Scientist: A phenylalanine sits on one strand of the site we are considering, on an acylphosphatase from Pseudomonadota. The binder is an antibody Fv, with residues numbered sequentially along each chain.

The target is: MTDTPELSTFRVRVEGFVQAVGYRNFAIDQARKHGLDGWVRNRANGDVEMLIHGEENAVNAFITACTRGPEGSRVASIDLEKAEPPEEKGFHRRPSL

The starting design is: VH: QVQLVQSGAEVKKPGSSVKVSCKASGGSINYFILSWVRQAPGQGLEWMGWIFLKLDLLNYAQKFQGRVIITADESSNTAYMELNSLKSEDTAVYYCAKSPDFDNGGRLVLSGLPNPIWGQGTMVTVSS VL: DIVLTQTPLSLPVSLGDQASISCRSSQSDPSFRGSNYVHWYLQKPGQSPKLLIYKASNRESGVPDRFSGSGSGTDFTLKISRVEAEDLGVYFCSQPGPGPRSTFGAGTKLELK

Structure prediction before any mutation:
């Protein structure tokens, strides 16, 4: 019914065996494939944290890919929270916290 | 709060199929993971699979792959589990269970069921 | 998939006893951060399972403090400091598998001697 694509923005936190397995490169590749804005970073507690913004179906496809992750990863959980859109276009790697 | 109401008990013959429904109220089935778990008499719990409509995710336990079909209908707010080629060992109580909500401002955790809401269970008896 | 092994399968007790139930996971990778996502449930006859403990040691709201969970890695324990009549039933542990899957233990029946 609507002609205007709906936008969504999520803060995404991934727990499990997800650092040092190429997860951030995987996220960058997926975000760029789907034309999404945001960022990805490692957290000191072992999580991977992301902000993802764009067309609703593309965001959902990205999240779906994240439930599996790259080969070698073991995703235990994904937390999704609504968030404000990023200030910058593109999808970037951010410093680890 | 979401409530899950399942369809009634069924008596089936070997080789037939059963389709158990799980109707949600108090919230949209689109916004949570809905799992199916069964329990044979005197036995433990056995995870069968789950569906998450919002992200179009569907997952089956390997034991049931090829025999189970899990679906959901947003318009009727109802999920379904169909188990085909029934055998006597499929006699069990079948439960649906809800994960915490994924709402407009909420959180969704896609691991296990730390705070599930269970349906009342549906007894399926398979006998000749 | 992960196999969860519960011991004992039957635990006869007297009211007021301590009870201890073990859950061992076949997931042996010590770096698997999700290994502590072991949950404990109690199922009474004719009822659906009720969550008691989540993420190994966190008590669900409304659960009495006589219930406690502990463990990490592959070995997890549920303890009841003083068993009461309403605690009788079957206890299950659960752990997420790779991806968004879950596995259940076979259960431990807590019953009167």
């Amino acid at each position: 019914m609507t002609d205007t694509p709906e936008l969504s923005t999520f803060r995404v936190r991934v727990e499990g065996f997800v650092q040092a397995v190429g997860y951030r490169n995987f996220a960058i590749d997926q975000a760029r494939k789907h034309g999404l804005d945001g960022w990805v970073r490692n957290r000191a507690n072992g999580d991977v944290e992301m902000l993802i913004h764009g067309e609703e179906n593309a965001v959902n496809a990205f999240i779906t890919a994240c439930t599996r992750g790259p080969e070698g990863s073991r995703v235990a959980s994904i937390d999704l929270e609504k968030a404000e859109p990023p200030e910058e276009k593109g999808f970037h790697r951010r410093p680890s916290l | 709060q979401v409530q899950l109401v399942q369809s009634g008990a069924e008596v089936k013959k070997p080789g037939s199929s059963v389709k158990v429904s799980c109707k949600a109220s108090g919230g949209s089935i689109n916004y949570f993971i809905l799992s199916w778990v069964r329990q044979a008499p005197g036995q433990g719990l056995e995870w069968m699979g789950w569906i998450f409509l919002k992200l179009d995710l569907l997952n089956y336990a390997q034991k049931f792959q090829g025999r189970v079909i899990i679906t959901a209908d947003e318009s009727s707010n109802t999920a379904y589990m169909e188990l085909n080629s029934l055998k006597s060992e499929d006699t069990a109580v079948y439960y649906c269970a809800k994960s915490p909500d994924f709402d407009n401002g909420g959180r969704l955790v896609l691991s296990g069921l730390p705070n599930p809401i269970w349906g009342q269970g549906t007894m399926v008896t398979v006998s000749s | 998939d992960i196999v969860l092994t519960q011991t004992p399968l039957s635990l006869p007790v007297s009211l007021g006893d301590q009870a201890s139930i073990s859950c061992r996971s076949s997931q042996s990778d010590p770096s698997f951060r999700g290994s502590n996502y072991v949950h404990w449930y109690l199922q009474k006859p004719g009822q659906s399972p009720k969550l008691l403990i989540y993420k190994a040691s966190n008590r669900e709201s409304g659960v009495p403090d006589r219930f406690s969970g502990s463990g990490s890695g592959t070995d997890f324990t549920l303890k009841i400091s003083r068993v009461e009549a309403e605690d009788l039933g079957v206890y299950f542990c659960s752990q997420p598998g790779p991806g968004p899957r879950s596995t259940f233990g076979a259960g431990t029946k807590l019953e009167l001697k």

Colleague: Every structure and binding effect here is a computed prediction, with nothing measured at the bench.

Scientist: The first candidate combines heavy-chain F102N and light-chain G97D. What do the old residues touch?

Colleague: We cannot say, because the start has no reliable pose. Predicted affinity stays about level, and the placement remains uncertain, so the start is still the incumbent.

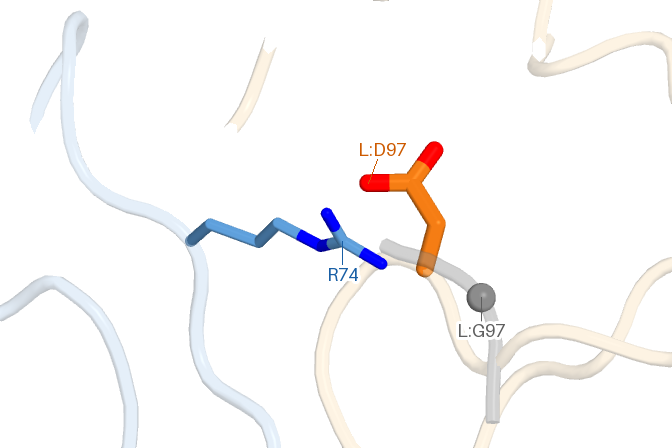
Light-chain G97D is shown with target Arg74, with old side chains gray, new ones orange and target residues blue. Each close-up shows one of several predicted models, with close polar atoms joined by dashes; the text counts only contacts that most of the models share.

Scientist: What about G97A and P98N in light-chain CDR3, again with no known contacts to begin from?

Colleague: This is a better predicted binder and becomes the incumbent. A pose emerges in which Asn98 brushes target Thr67, Arg68 and Ser73 through Val75, while Ala97 makes no consistent contact. Replacing glycine and proline may reshape the loop, but neither mutation can take sole credit.

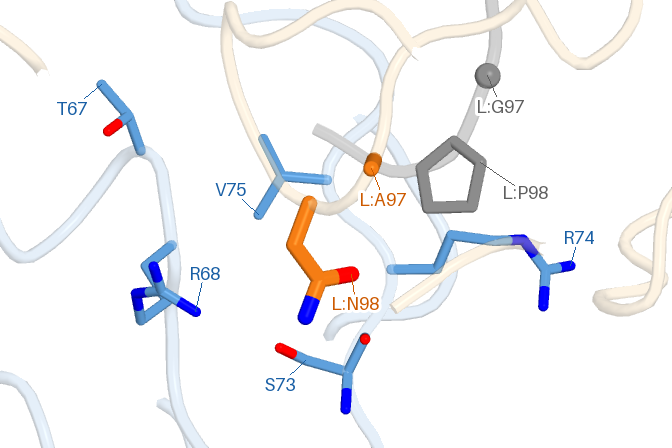
Light-chain P98N and G97A are shown with target Thr67, Arg68 and Ser73 through Val75.

Scientist: Next come light-chain N98R and heavy-chain L110F. In heavy-chain CDR3, Leu110 makes a backbone hydrogen bond with target Ile78 and rests against Leu80.

Colleague: Predicted affinity falls, and the pose becomes unreliable. The new arginine may be repelled by target Arg68 and Arg74, or the phenylalanine may be too bulky.

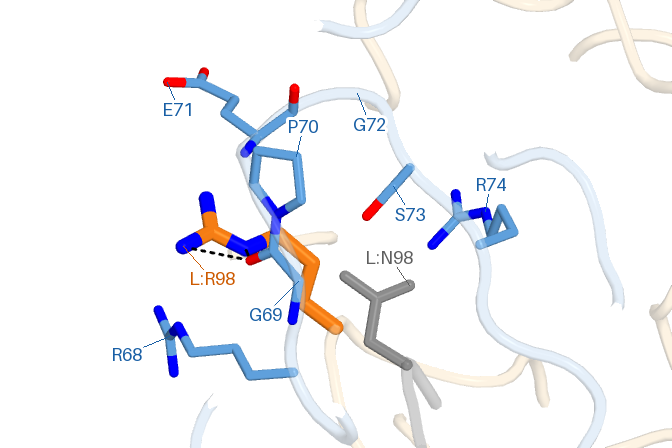
Light-chain N98R is shown with target Arg68 through Arg74.

Scientist: And D29I with F32L, in light-chain CDR1? Asp29 forms a salt bridge with target Arg74, and Phe32 lies against Gly16, Phe17 and Ala76.

Colleague: The pair is predicted to be harmless, but no improvement, so the incumbent stays. Ile29 has no lasting partner, and Leu32 meets target Glu15 instead. The original contacts seem dispensable.

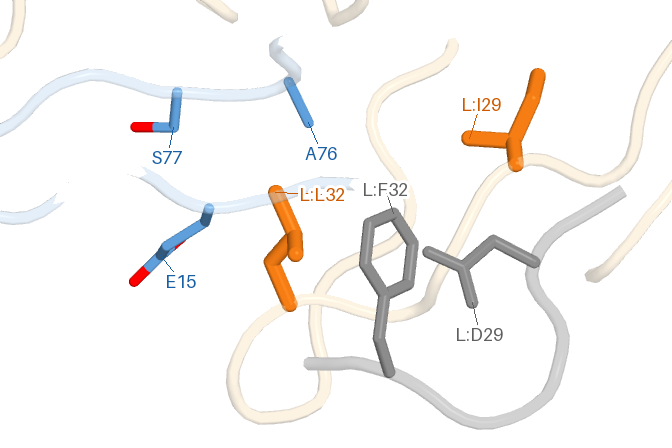
Light-chain F32L and D29I are shown with target Glu15, Ala76 and Ser77, the old binder overlaid on the new pose.

Scientist: Consider heavy-chain L55V with light-chain R101K. Leu55, in CDR2, touches target Phe10 and hydrogen-bonds to Asn60 through its backbone. Arg101 sits near the similarly charged target Arg68.

Colleague: That scores below the incumbent, with no dependable pose. Valine may be too short to reach Phe10, and lysine keeps the positive charge, but their effects are not separated.

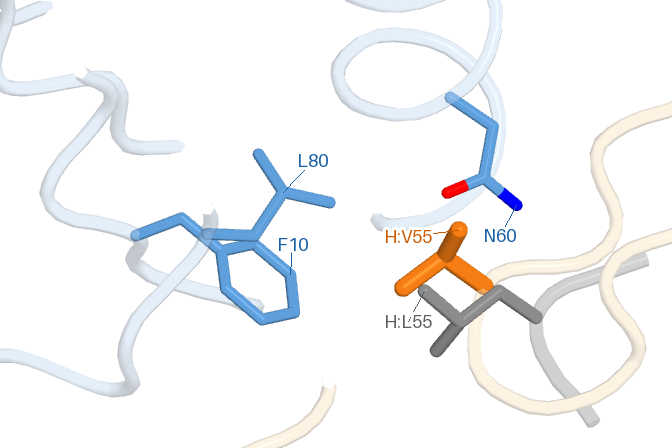
Heavy-chain L55V is shown with target Phe10, Asn60 and Leu80.

Scientist: How do light-chain Q27E and G34K fare? Gln27 leans on target Arg74, and Gly34 just grazes Ala76.

Colleague: They are predicted to be harmful. Yet Glu27 forms a salt bridge with Arg74, and Lys34 forms one with target Glu15 while touching Ala76. The contacts do not explain the drop, though exposed ion pairs often gain little over their interactions with water.

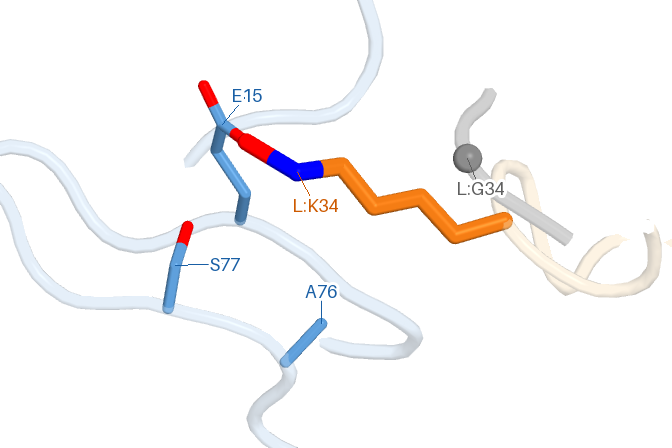
Light-chain G34K is shown with target Glu15, Ala76 and Ser77, the old binder overlaid on the new pose.

Scientist: Suppose heavy-chain L110I, at the contact with target Ile78 and Leu80, joins light-chain D29P, at the bridge to Arg74.

Colleague: Predicted affinity hardly moves, and neither is kept. Ile110 preserves the backbone bond and touches both hydrophobic residues, while Pro29 only skims target Phe17. Again the Asp29 bridge looks optional.

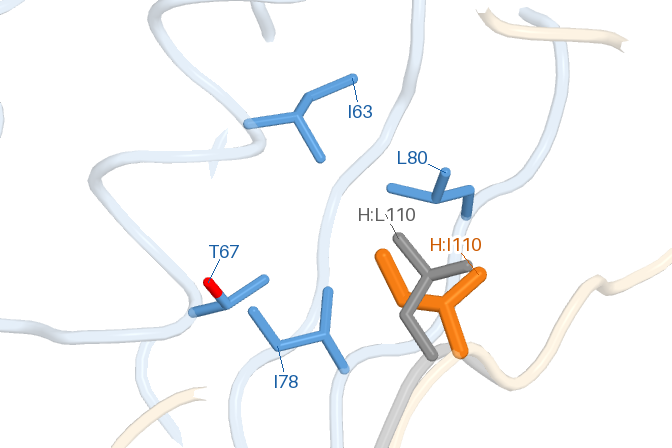
Heavy-chain L110I is shown with target Ile63, Thr67, Ile78 and Leu80.

Scientist: Now take heavy-chain G106S and G112L. Gly106 lightly contacts target Leu80 through Lys82, and Gly112 brushes Ala76.

Colleague: The candidate scores level with the incumbent, which stays. Ser106 keeps the same faint contacts, and Leu112 finds no stable partner, so the added side chains apparently contribute little.

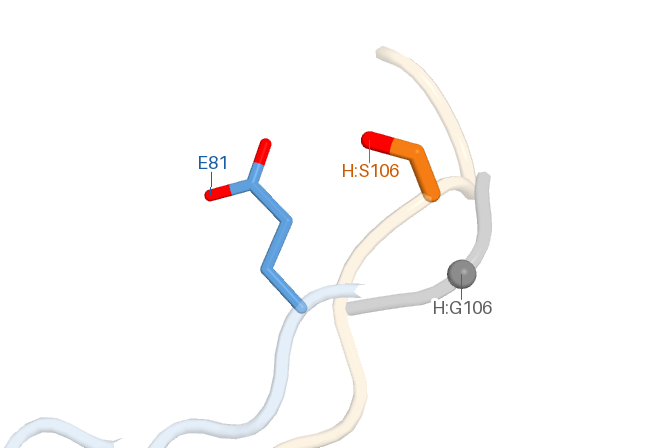
Heavy-chain G106S is shown with target Glu81.

Scientist: What happens with heavy-chain L57V and L108Y? Leu57 rests on target Asn60, and Leu108 both touches Leu80 and hydrogen-bonds with it, backbone to backbone.

Colleague: Predicted affinity rises sharply, giving a new incumbent. Tyr108 retains both interactions and also reaches target Phe10. Val57 lightly meets the target helix at Asn60, Ile63, Thr64 and Thr67. An aromatic ring spanning Phe10 and Leu80 plausibly buries more hydrophobic surface, though Val57 may share the credit.

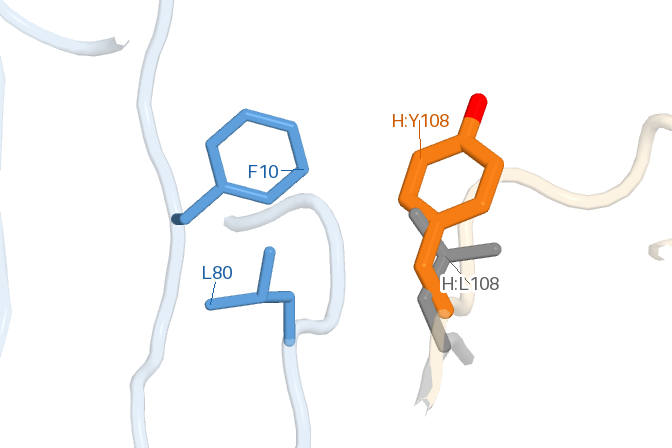
Heavy-chain L108Y is shown with target Phe10 and Leu80.

Scientist: Then there are light-chain G99H and P100L. Gly99 has a backbone bond with target Val75, and Pro100 touches Thr67.

Colleague: These are predicted to be helpful, and both are carried forward. His99 keeps the Val75 bond, lies against target Arg68 and hydrogen-bonds to its backbone. Leu100 contacts Thr67 and Val75 through Ile78. Together they seem to fill the space between helix and strand more fully.

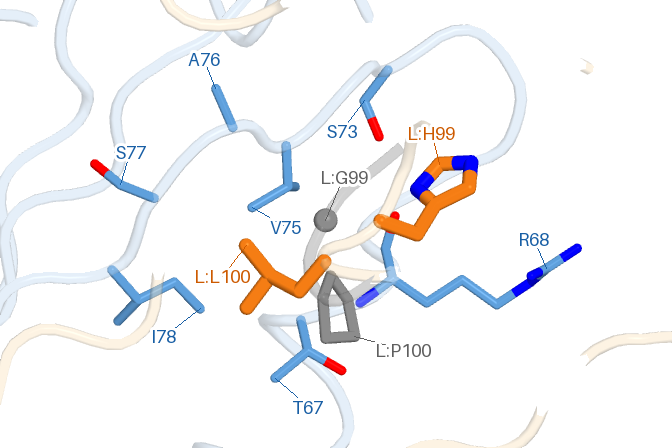
Light-chain P100L and G99H are shown with target Thr67, Arg68, Ser73 and Val75 through Ile78.

Scientist: What of heavy-chain L55Y with Y108V? Both old residues touch target Phe10, and Tyr108 also covers Leu80.

Colleague: This is a much poorer predicted binder. Tyr55 maintains the leucine's contacts, but Val108 keeps only the backbone bond to Leu80. Heavy-chain Gly106 also loses a backbone bond it has gained with target Lys82. Lost hydrophobic cover at 108 is a likely cause, although Tyr55 could contribute.

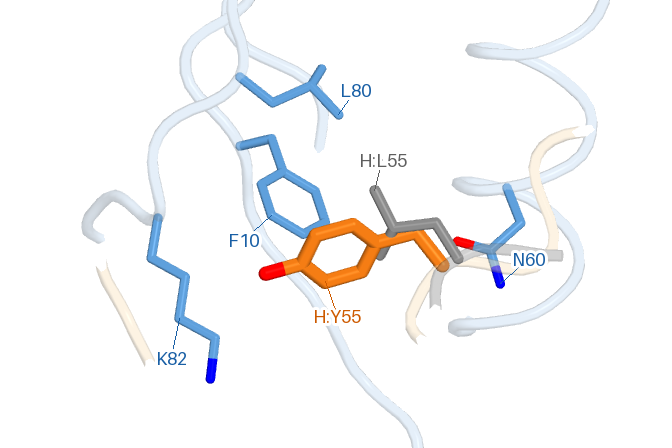
Heavy-chain L55Y is shown with target Phe10, Asn60, Leu80 and Lys82.

Scientist: And heavy-chain L113G with light-chain S31Q? Leu113 has no regular target contact, and Ser31 grazes target Glu15.

Colleague: Predicted affinity is essentially unchanged, so the incumbent remains. Gly113 has no steady partner either, and Gln31 only brushes target Glu15 through Phe17. Both positions look peripheral.

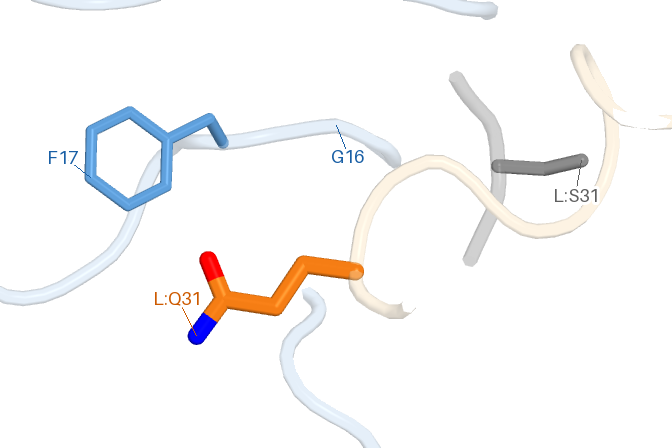
Light-chain S31Q is shown with target Gly16 and Phe17, the old binder overlaid on the new pose.

Scientist: Another candidate has heavy-chain G106H and R107P. Gly106 makes that bond with target Lys82, while Arg107 forms a salt bridge with Asp79 and lies along Glu81.

Colleague: It scores far below the incumbent. Both new residues make only glancing contacts, and the bond and bridge disappear. Proline lacks a charge and constrains the backbone, so it may disturb the loop's pairing with this acidic strand, as may a bulky histidine in place of glycine.

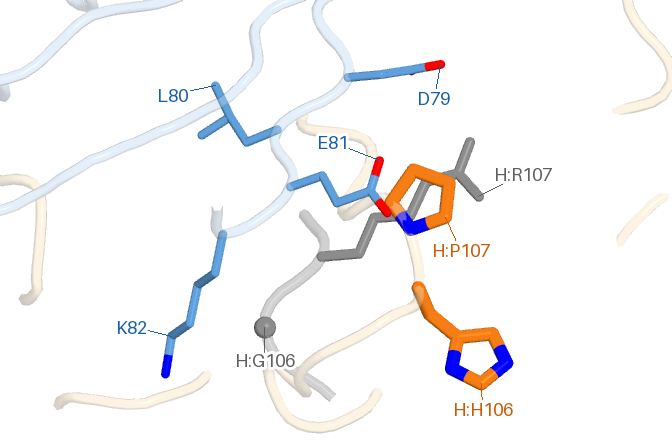
Heavy-chain R107P and G106H are shown with target Asp79 through Lys82.

Scientist: How about light-chain R33N and R101K? Arg33 forms salt bridges with target Glu15 and Asp47 and hydrogen-bonds to the Asn45 backbone. Arg101 is still near target Arg68.

Colleague: The pair is predicted to be harmless, without displacing the incumbent. Asn33 merely grazes Glu15, and Lys101 has no persistent contact. Either the Arg33 network is worth little, or other changes offset its loss: repulsion from Arg68 may ease, and light-chain Asp29 regains its bridge to target Arg74.

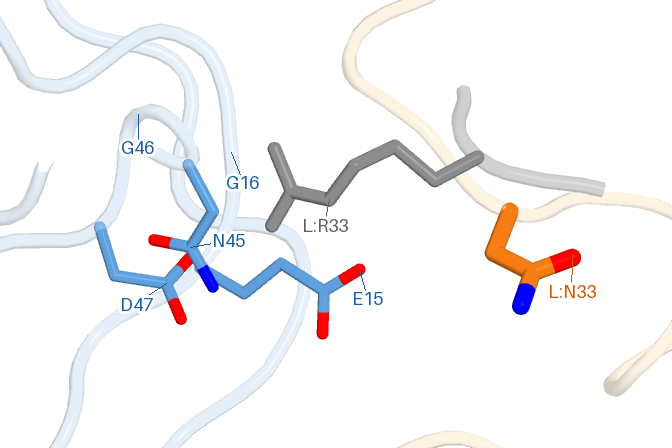
Light-chain R33N is shown with target Glu15, Gly16 and Asn45 through Asp47.

Scientist: Take heavy-chain R107V and Y108M, replacing the bridge to target Asp79 and the ring against Phe10 and Leu80.

Colleague: Predicted affinity falls. Met108 preserves the tyrosine's contacts, and Val107 touches Asp79 and Glu81, but the salt bridge and the neighbouring bond to target Lys82 are gone. That suggests the charge matters, though methionine may also fit less snugly.

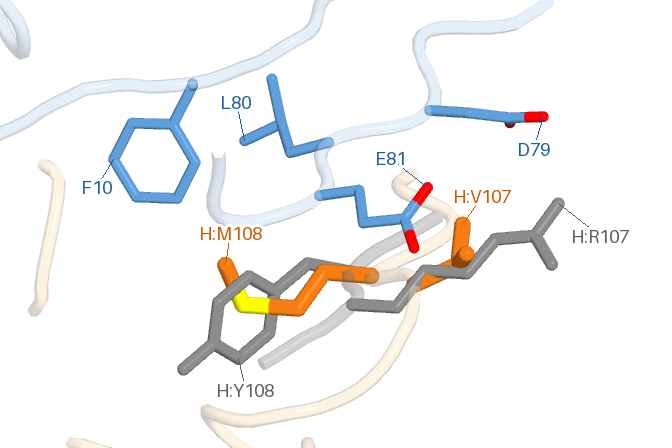
Heavy-chain Y108M and R107V are shown with target Phe10 and Asp79 through Glu81.

Scientist: What if those same residues, with the same partners, take heavy-chain R107Y and Y108L?

Colleague: The candidate is predicted to be very harmful. Tyr107 hydrogen-bonds to target Asp79 and touches Glu81 but offers no positive charge. Leu108 holds Leu80 yet misses Phe10. Losing charge pairing and hydrophobic reach together could explain the larger drop.

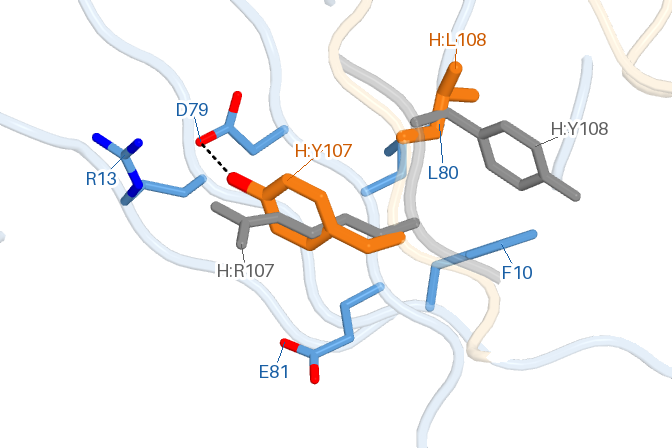
Heavy-chain R107Y and Y108L are shown with target Phe10, Arg13 and Asp79 through Glu81.

Scientist: Now heavy-chain G112L comes with light-chain N98H. Gly112 has no steady partner, and Asn98 now rests against target Arg74.

Colleague: Predicted affinity falls steeply, and the pose shifts. His98 touches target Arg68 and bonds to the Ser73 backbone, while heavy-chain Leu55 loses target Phe10. Leu112 still has no stable contact. Since G112L was tolerated in an earlier background, histidine is the likelier cause, perhaps by crowding this spot.

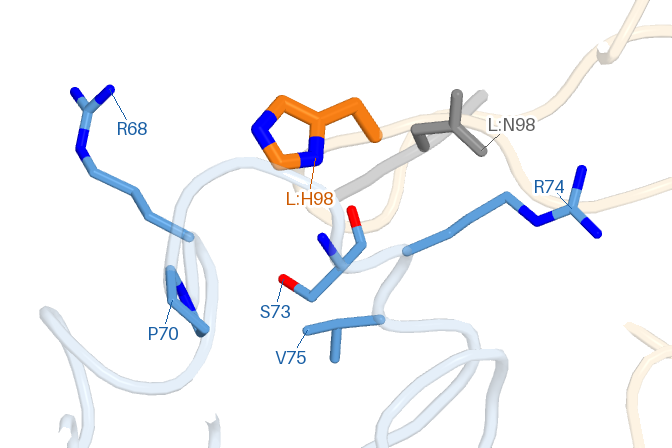
Light-chain N98H is shown with target Arg68, Pro70 and Ser73 through Val75.

Scientist: And heavy-chain R107T with light-chain L100F? Arg107 bridges to target Asp79, and Leu100 sits among Thr67 and Val75 through Ile78.

Colleague: That is a far poorer predicted binder. Thr107 loses the bridge and only skims target Leu80 and Glu81. Phe100 keeps the leucine's partners except Ala76. The missing charge fits the other substitutions at 107, but the ring may cost something too.

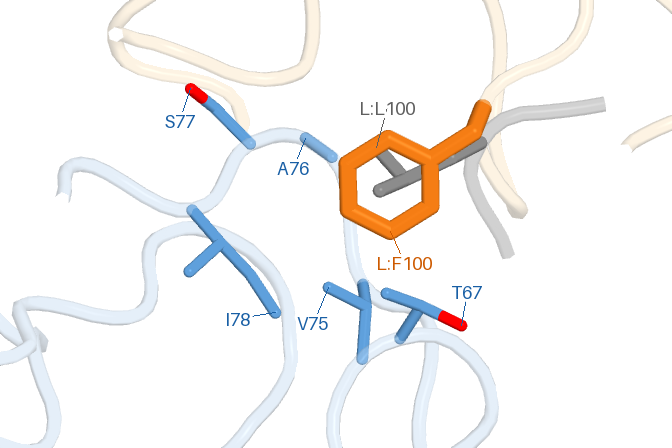
Light-chain L100F is shown with target Thr67 and Val75 through Ile78.

Scientist: Which design comes out best overall?

Colleague: The one carrying heavy-chain L57V and L108Y with light-chain G97A, P98N, G99H and P100L. It is a far better predicted binder than the start, with a confidently modelled interface.

Its sequence is: VH: QVQLVQSGAEVKKPGSSVKVSCKASGGSINYFILSWVRQAPGQGLEWMGWIFLKLDVLNYAQKFQGRVIITADESSNTAYMELNSLKSEDTAVYYCAKSPDFDNGGRYVLSGLPNPIWGQGTMVTVSS VL: DIVLTQTPLSLPVSLGDQASISCRSSQSDPSFRGSNYVHWYLQKPGQSPKLLIYKASNRESGVPDRFSGSGSGTDFTLKISRVEAEDLGVYFCSQPANHLRSTFGAGTKLELK

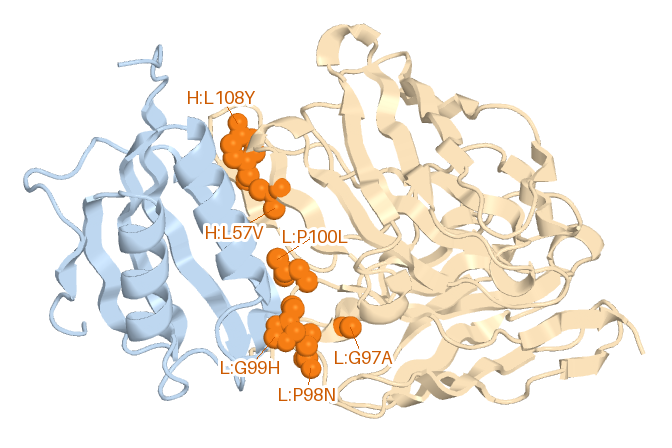
The final complex is shown with the target pale blue, the binder pale orange and side chains that differ from the start as orange spheres.

Scientist: So what does this target want from a binder?

Colleague: The predictions favor backbone pairing along its strand, from heavy-chain 106, 108 and 110 to target Lys82, Leu80 and Ile78, and from light-chain 99 to Val75. On the heavy-chain side, they favor a large aromatic at 108 spanning target Phe10 and Leu80, arginine at 107 facing Asp79, a small residue at 106, and aliphatic side chains at 55, 57 and 110. On the light-chain side, they favor a compact, neutral asparagine at 98, histidine at 99 against target Arg68, and leucine at 100 between helix and strand.

Because the mutations come in pairs, these individual preferences are inferences. The predictions argue against removing the charge at heavy-chain 107, shrinking 108, or putting bulky or positive residues at light-chain 98. Adding salt bridges from light-chain CDR1 brings no predicted gain.